# Mutating a nanobody against a cytoplasmic protein from Bacillales

The target was a cytoplasmic protein from Bacillales, possibly just one domain of it, and the binder was a 120-residue nanobody.

Target sequence: MEQQMDQLYPAIAEHVLDMIPEDEWYEIYLYAEILDGSREVYFYFNTSENEDFIYSHDIPEEYNVSEKIYDDLLLELQEKFNELRKIFIENGQEPWTNLTLILRYPGKIKIHYDYEDVINSSISSTERQMIFEYQFLGLLPQNERNRKFVQDYVNSKNK

Starting nanobody: QVQLQESGGGLVQAGGSLRLSCAASGSSIEDASLGWYRQAPGKQRELVAHSTLFGSTNYADSVKGRFTISRDNAKNTVYLQMNSLKPEDTAVYYCNALRLSWYGPPQDYWGQGTQVTVSS

Co-folded model of the target and the binder:
């Protein structure tokens, strides 16, 4: 199991870096949610020159990259995370529902697996993304309703 | 068990400066997202300053340009430098660490808080 994951981690990291049209990336925070019937992967990155994070799905607009090229790369990335989930199943382990992958230049990788039942959660996919942005990047939504959701979430997690 | 201990609060005149410290024990802050929060009487706790695991920062609009978060992993300590203080900055300030592990939910730790009072 660990040998299979040790081979797959570098492949995932290299693929993520290939999706970024800059050589000067510094930090990458990635969320992957892989279920039997759905796959969702997105990430945020910054550079050594600019600490502001760029959302991965904005890459085609921000960098004039073909949407088709980006979408094809995204599908390949989703498949790599599906392979990672299959490793857990094939080794008799409980499959994770979501993970956080963190990269730091030049190659430090951290992975955090979570098993929350996201299908039956009262928190929607959009709300999970806002929590991710808040927890890892310190970003609050600009919309007042969404900002209140995040603030209420933080206050409910006290202690 | 992880414990966070804030220090450096007190009374200061408007326009003054304070430096808050938060010393962590029981675990390293190297694997944590770090934050400073504040809570004024009758209000909800709000994020003031945030540091990612690797030191990129984000700030509330109300303190941007005046407050600076920093971390010293060797001393296991996070700091909040507060300059150009205003009466509206009066609050209890809390240190927060969100620690990642390989498996399971992220672990959230809070200090007990330190009072900052800014007089006009």
């Amino acid at each position: 199991m660990e040998q299979q994951m040790d081979q797959l981690y570098p492949a995932i990291a290299e693929h993520v870096l290939d999706m970024i049209p800059e050589d000067e990336w510094y930090e990458i925070y990635l969320y992957a949610e892989i279920l039997d019937g759905s796959r969702e992967v997105y990430f945020y990155f910054n550079t050594s020159e600019n600490e502001d994070f760029i959302y991965s799905h904005d890459i085609p607009e921000e960098y004039n990259v073909s949407e088709k090229i980006y979408d094809d790369l995204l599908l390949e990335l989703q498949e790599k995370f599906n392979e990672l989930r299959k490793i857990f199943i094939e080794n008799g382990q409980e499959p994770w529902t979501n993970l956080t992958l963190i990269l730091r230049y030049p190659g430090k990788i951290k992975i955090h697996y979570d098993y929350e039942d996201v299908i039956n959660s009262s928190i929607s996919s959009t709300e999970r993304q806002m929590i991710f942005e808040y927890q890892f990047l310190g970003l609050l939504p600009q919309n007042e309703r969404n900002r209140k959701f995040v603030q209420d979430y933080v206050n409910s997690k006290n202690k | 068990q992880v414990q966070l201990q804030e220090s450096g609060g007190g009374l200061v005149q408007a326009g003054g400066s304070l430096r808050l410290s938060c010393a962590a024990s029981g675990s390293s802050i190297e694997d944590a997202s770090l934050g400073w929060y504040r809570q004024a009487p009758g209000k909800q706790r709000e994020l003031v300053a945030h540091s990612t695991l690797f030191g990129s920062t984000n700030y509330a609009d109300s303190v941007k340009g005046r407050f600076t978060i920093s971390r010293d992993n060797a001393k296991n300590t996070v700091y909040l430098q507060m300059n150009s203080l205003k009466p509206e900055d009066t609050a209890v300030y809390y240190c927060n660490a969100l620690r990642l592990s390989w498996y399971g939910p992220p672990q959230d730790y809070w200090g007990q808080g330190t009072q900052v009072t800014v007089s006009s």

The site spanned strand residues around E27 and K110–Y113, a loop carrying E51 and F53, and helical stretches around Y134–L137 and D152–N155. Numbering is sequential along each chain, including the nanobody. All structures and outcomes here were computed, and none was tested experimentally.

Each mutant was compared with its parent, the best design up to that point. Mutations always refer to the nanobody.

## Y103I

Y103I scored about level with the parent and was not kept. The CDR3 tyrosine had rested against target F88, Y113 and Y115, while isoleucine reached only Y115. The extra aromatic packing apparently added little.

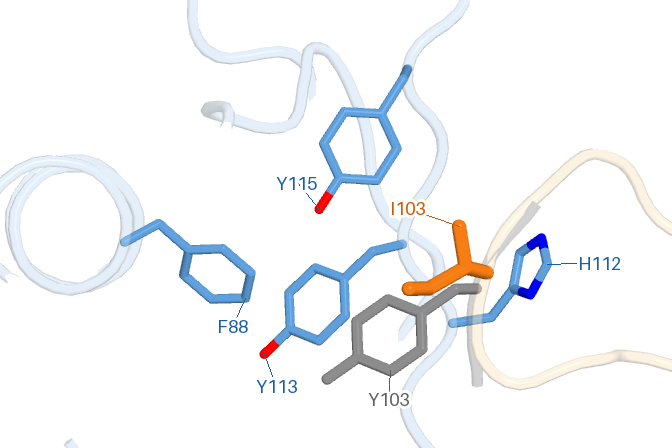
Y103I near target F88, Y113 and Y115, with the old side chain gray, the new one orange and target residues blue. Dashes in these pictures mark polar contacts in a single prediction; a bond that most other predictions lack is treated as absent in the text.

## T52L

This mutant was predicted to bind far worse. In CDR2, threonine had hydrogen-bonded to target E27 and Y29 and packed against Y29 and F53. Leucine is larger and has no hydroxyl, so it may have been a poor fit, but no reliable pose emerged to show how.

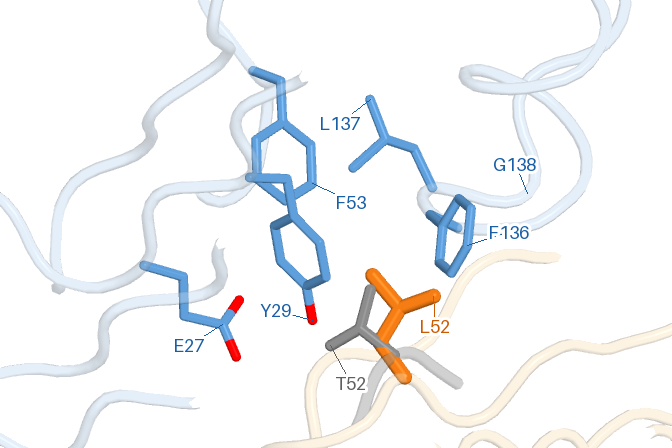
T52L with target E27, Y29 and F53.

## G55A

Alanine at this CDR2 position scored below the parent. Glycine had only grazed the target, yet the mutation cost neighboring contacts: nanobody F54 left target K108, and nanobody S56 left target F53. Glycine probably allowed a loop shape that alanine strained.

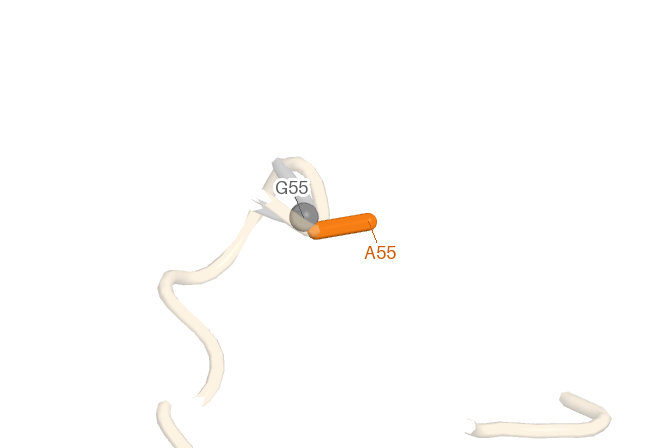
G55A, with no target residue close enough to draw.

## H50M

Predicted binding was much worse with H50M. Methionine preserved this CDR2 residue's packing on target L137 and G138, but lost histidine's hydrogen bond to the Q135 backbone. Nanobody S33 and Y37 lost hydrogen bonds too. New ones elsewhere in CDR2 did not appear to compensate.

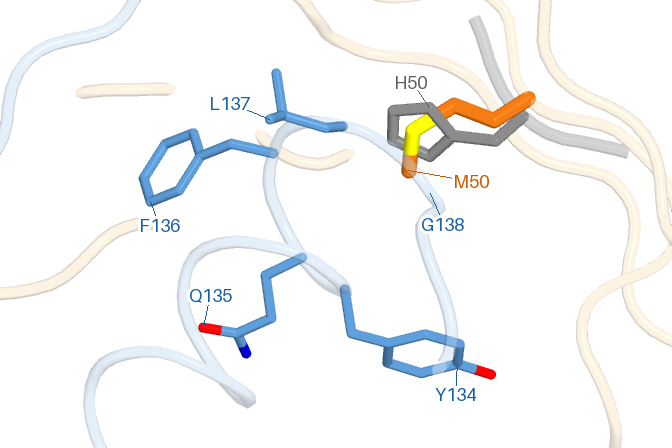
H50M beside target Q135, L137 and G138.

## S101P

S101P scored above the parent and replaced it. Proline retained the CDR3 backbone hydrogen bond to target H112 and added packing against that residue, while nanobody H50 picked up target F136. The ring may also have steadied the loop in its bound shape.

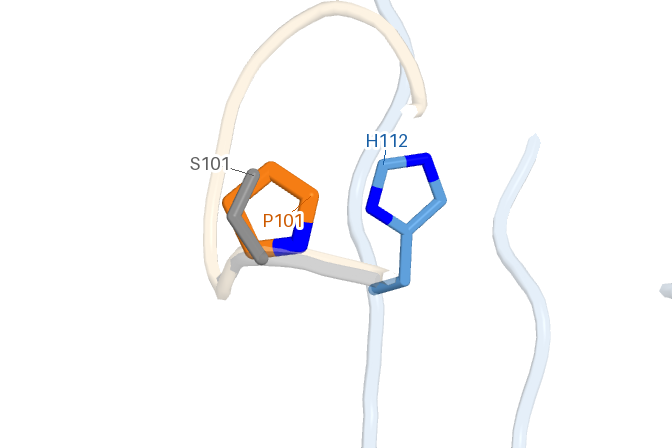
S101P next to target H112.

## S33R

Arginine at this CDR1 position made essentially no difference to predicted binding, so serine stayed. Both hydrogen-bonded to the backbone of target Q135. Nearby gains and losses seemed to cancel: nanobody Y37 regained a hydrogen bond to target Y134, while nanobody D31 lost its salt bridge to target K110.

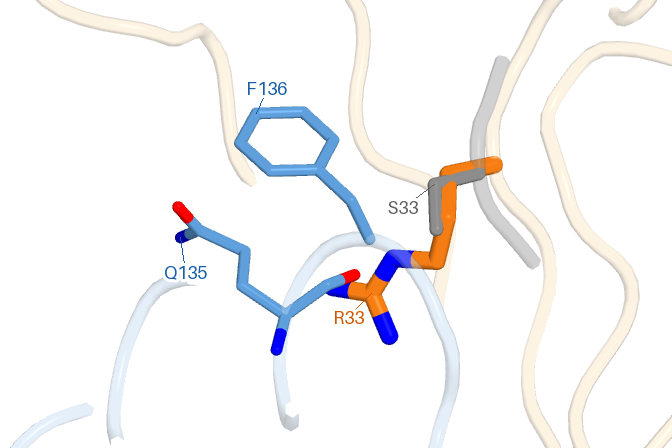
S33R with target Q135 and F136.

## L100I

L100I scored far below the parent. Isoleucine kept this CDR3 position against target H112 and F136 and even added contacts with K110. However, nanobody H50 lost its hold on target Q135 and F136. Branching closer to the backbone may have disturbed the surrounding fit, though the contacts only partly explain so large a drop.

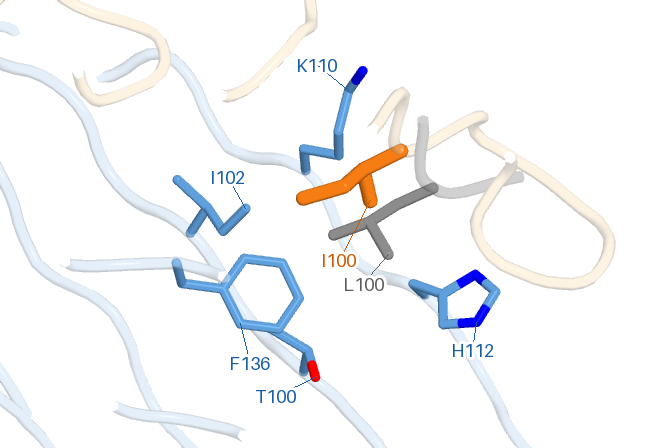
L100I among target K110, H112 and F136.

## S56I and L100F

Together, these were predicted to bind far worse. CDR2 S56 had hydrogen-bonded to target E27 and N46, whereas isoleucine merely packed against Y26 and E27. F100 touched the same target residues as leucine, but nanobody H50 again lost its bond to target Q135. Either mutation could have contributed.

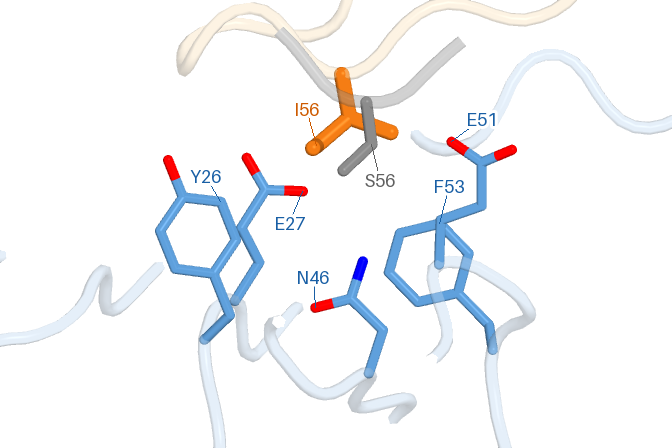
S56I near target Y26, E27 and N46.

## T52S and F54L

This CDR2 pair also landed far below the parent. Serine kept the hydrogen bond to target Y29 but lost the one to E27, along with threonine's packing. Leucine at 54 still reached target E27, I102 and R104, trading K108 for Y29. Smaller side chains may have loosened the fit, but their separate effects were unknown.

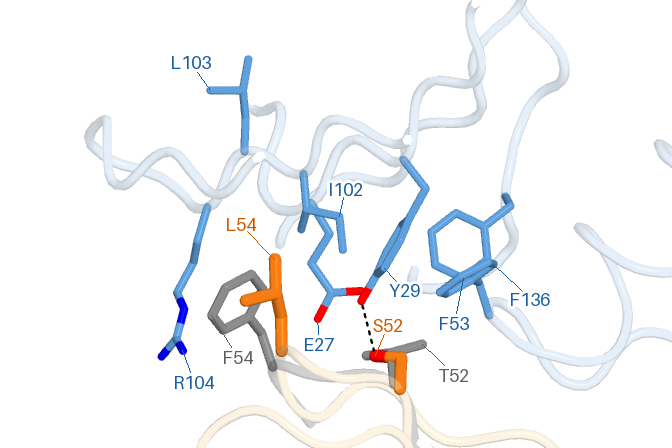
T52S and F54L with target E27, Y29, I102 and R104.

## F54Y and W102E

The double mutant was predicted to bind better and became the parent. Tyrosine retained phenylalanine's packing against target E27, I102, R104 and K108, a largely charged patch that could suit a more polar ring. In CDR3, glutamate gave up tryptophan's contact with target I111 but preserved the backbone pairing with Y113. Nanobody Y37 also recovered its bond to target Y134. Neither mutation could be credited alone.

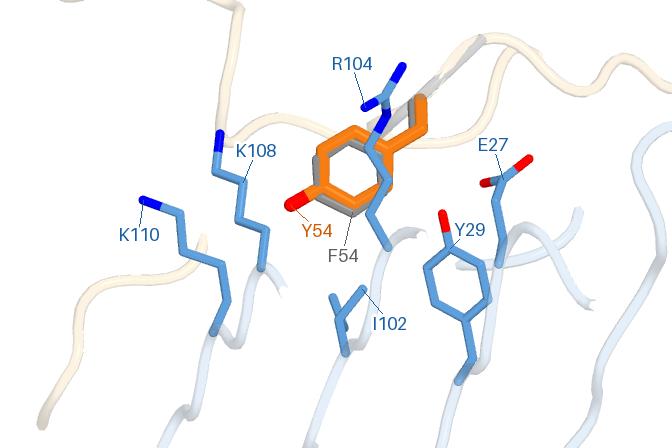
F54Y against target E27, I102, R104 and K108.

## Y54D and Y103Q

Predicted binding became far worse with this pair, and no dependable pose was found. Y54 had covered the patch around target I102, and Y103 had touched target F88 and Y113. Both rings were now gone, and aspartate might have put a negative charge near target E27. The earlier tolerance of Y103I made position 54 the likelier cause, without proving it.

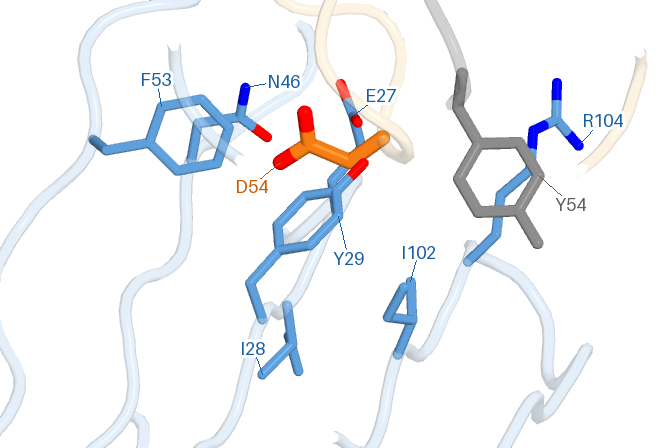
Y54D superimposed on the parent's pose, near target E27, I102 and R104.

## S56I

On its own, S56I scored below the parent. Isoleucine packed against target Y26 and E51 but could not replace serine's hydrogen bonds to E27 and N46. Nanobody T57 also lost its backbone bond to target E51. A small hydroxyl side chain seemed better suited to this polar spot.

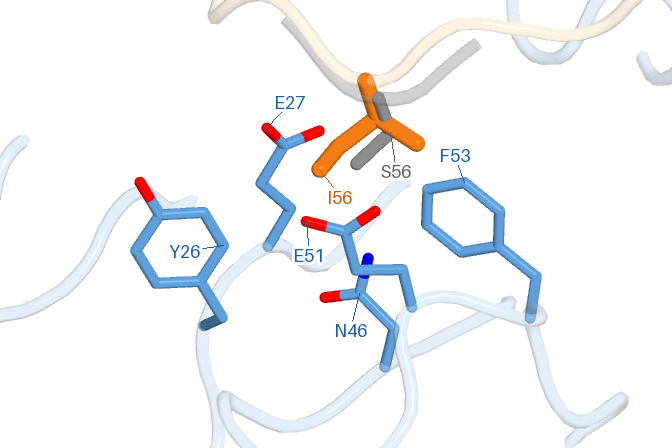
S56I with target Y26, E27, N46 and E51.

## S33I

S33I was predicted to bind better and was carried forward. It exchanged serine's hydrogen bond to the target Q135 backbone for packing against F136, and nanobody T52 gained contact with target L137. Since serine and arginine had both made that bond and scored alike, nonpolar contact here was plausibly worth more.

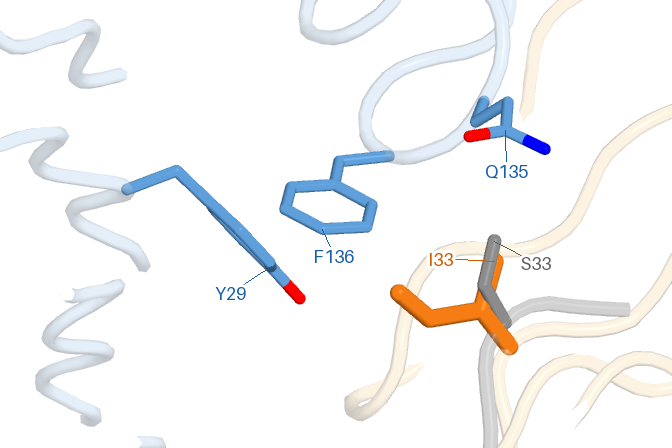
S33I beside target Q135 and F136.

## E102V

Valine left the prediction about where it was, and glutamate was retained. The backbone pairing with target Y113 survived, and valine added packing against it, while nanobody L53 slipped away from target K110. This suggested that glutamate's charge was not essential.

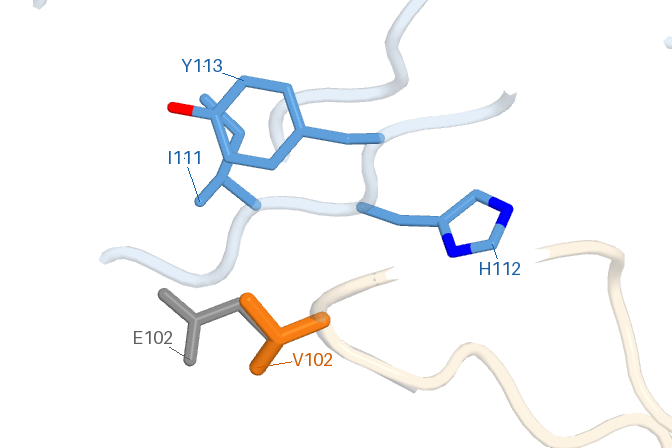
E102V alongside target I111, H112 and Y113.

## Y54I and D108N

These mutations scored below the parent. Isoleucine lost tyrosine's contact with target K108, and its backbone bonded to target Y29 instead of Y26. Nanobody S56 and T57 each lost hydrogen bonding as well. Position 108 in CDR3 hardly met the target with either side chain, so losing the ring was the more plausible cause, though it was not isolated.

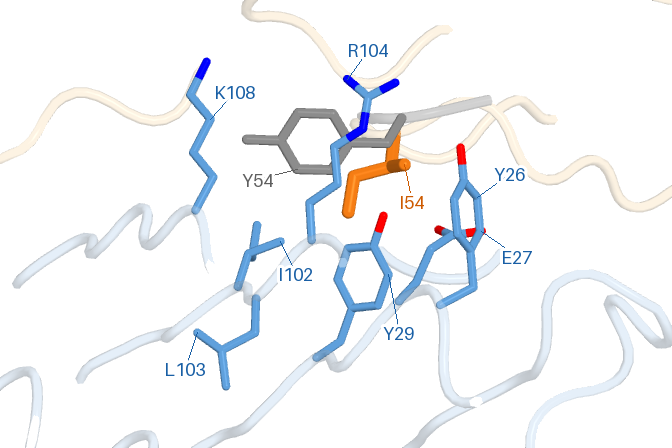
Y54I near target Y26, Y29, I102 and K108.

## Y54H

Histidine at 54 was predicted to bind far worse. It kept the backbone bond to target Y26 and the packing on E27 and R104, but no longer reached I102 or K108. Aromaticity alone was apparently insufficient, and the smaller, more polar ring probably covered the patch poorly.

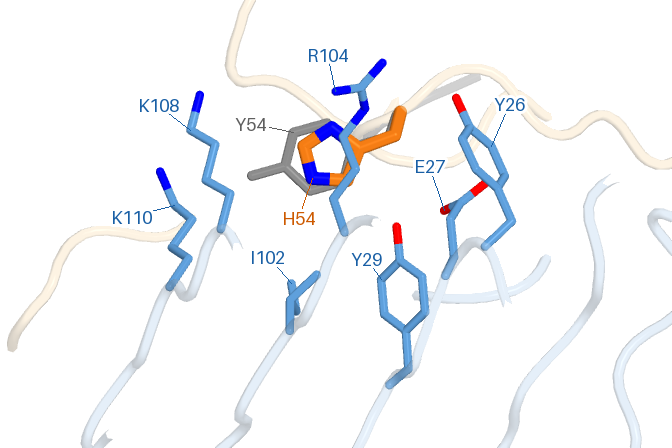
Y54H with target E27, I102, R104 and K108.

## T57R and G104P

This pair roughly tied with the parent and was not adopted. In CDR2, arginine turned a hydrogen bond with target E51 into a salt bridge. In CDR3, proline packed against target H112, Y113 and Y115 but lost glycine's backbone bonds to H112 and Y113, consistent with proline lacking an amide hydrogen. Gains may have offset losses, or both mutations may have been neutral.

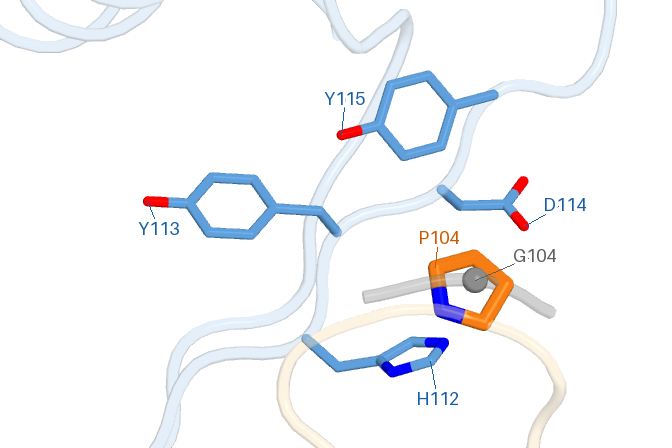
G104P beside target H112, Y113 and Y115.

## The resulting design

The best design carried S33I, F54Y, S101P and W102E. It was predicted to bind far better than the starting nanobody, with a confidently modelled interface.

Final sequence: QVQLQESGGGLVQAGGSLRLSCAASGSSIEDAILGWYRQAPGKQRELVAHSTLYGSTNYADSVKGRFTISRDNAKNTVYLQMNSLKPEDTAVYYCNALRLPEYGPPQDYWGQGTQVTVSS

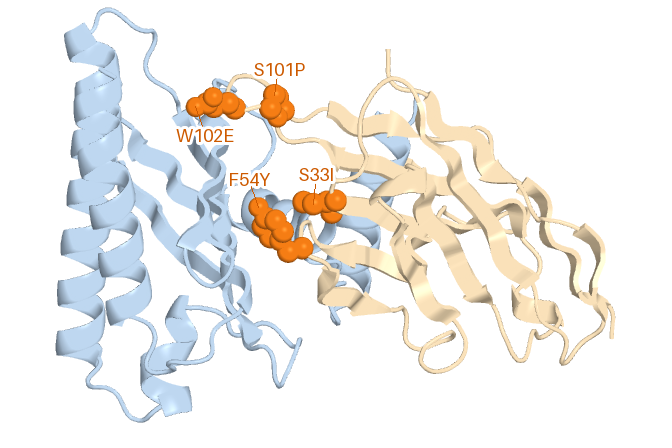
The final complex, with the target pale blue, the nanobody pale orange and the mutated side chains as orange spheres.

## What this target wants from a binder

The predictions favored a closely fitted CDR2: histidine at 50 bonding to the target backbone at Q135, threonine at 52 and serine at 56 bonding around target E27, and glycine at 55. Position 54 did best with tyrosine or phenylalanine spanning target E27, I102, R104 and K108.

Around target H112 and F136, they favored nonpolar packing from isoleucine at 33, leucine at 100 and proline at 101. Nanobody positions 102 and 103 were more forgiving, with 102 pairing to target Y113 through its backbone whichever side chain it carried. Framework residues Y37, Q44, R45, L47 and W110 also met the target but were never varied.

The predictions argued against swapping the polar residues at 50, 52 or 56 for hydrophobic ones, replacing G55 with alanine, or shrinking the ring at 54. Even a change as modest as L100I was strongly disfavored.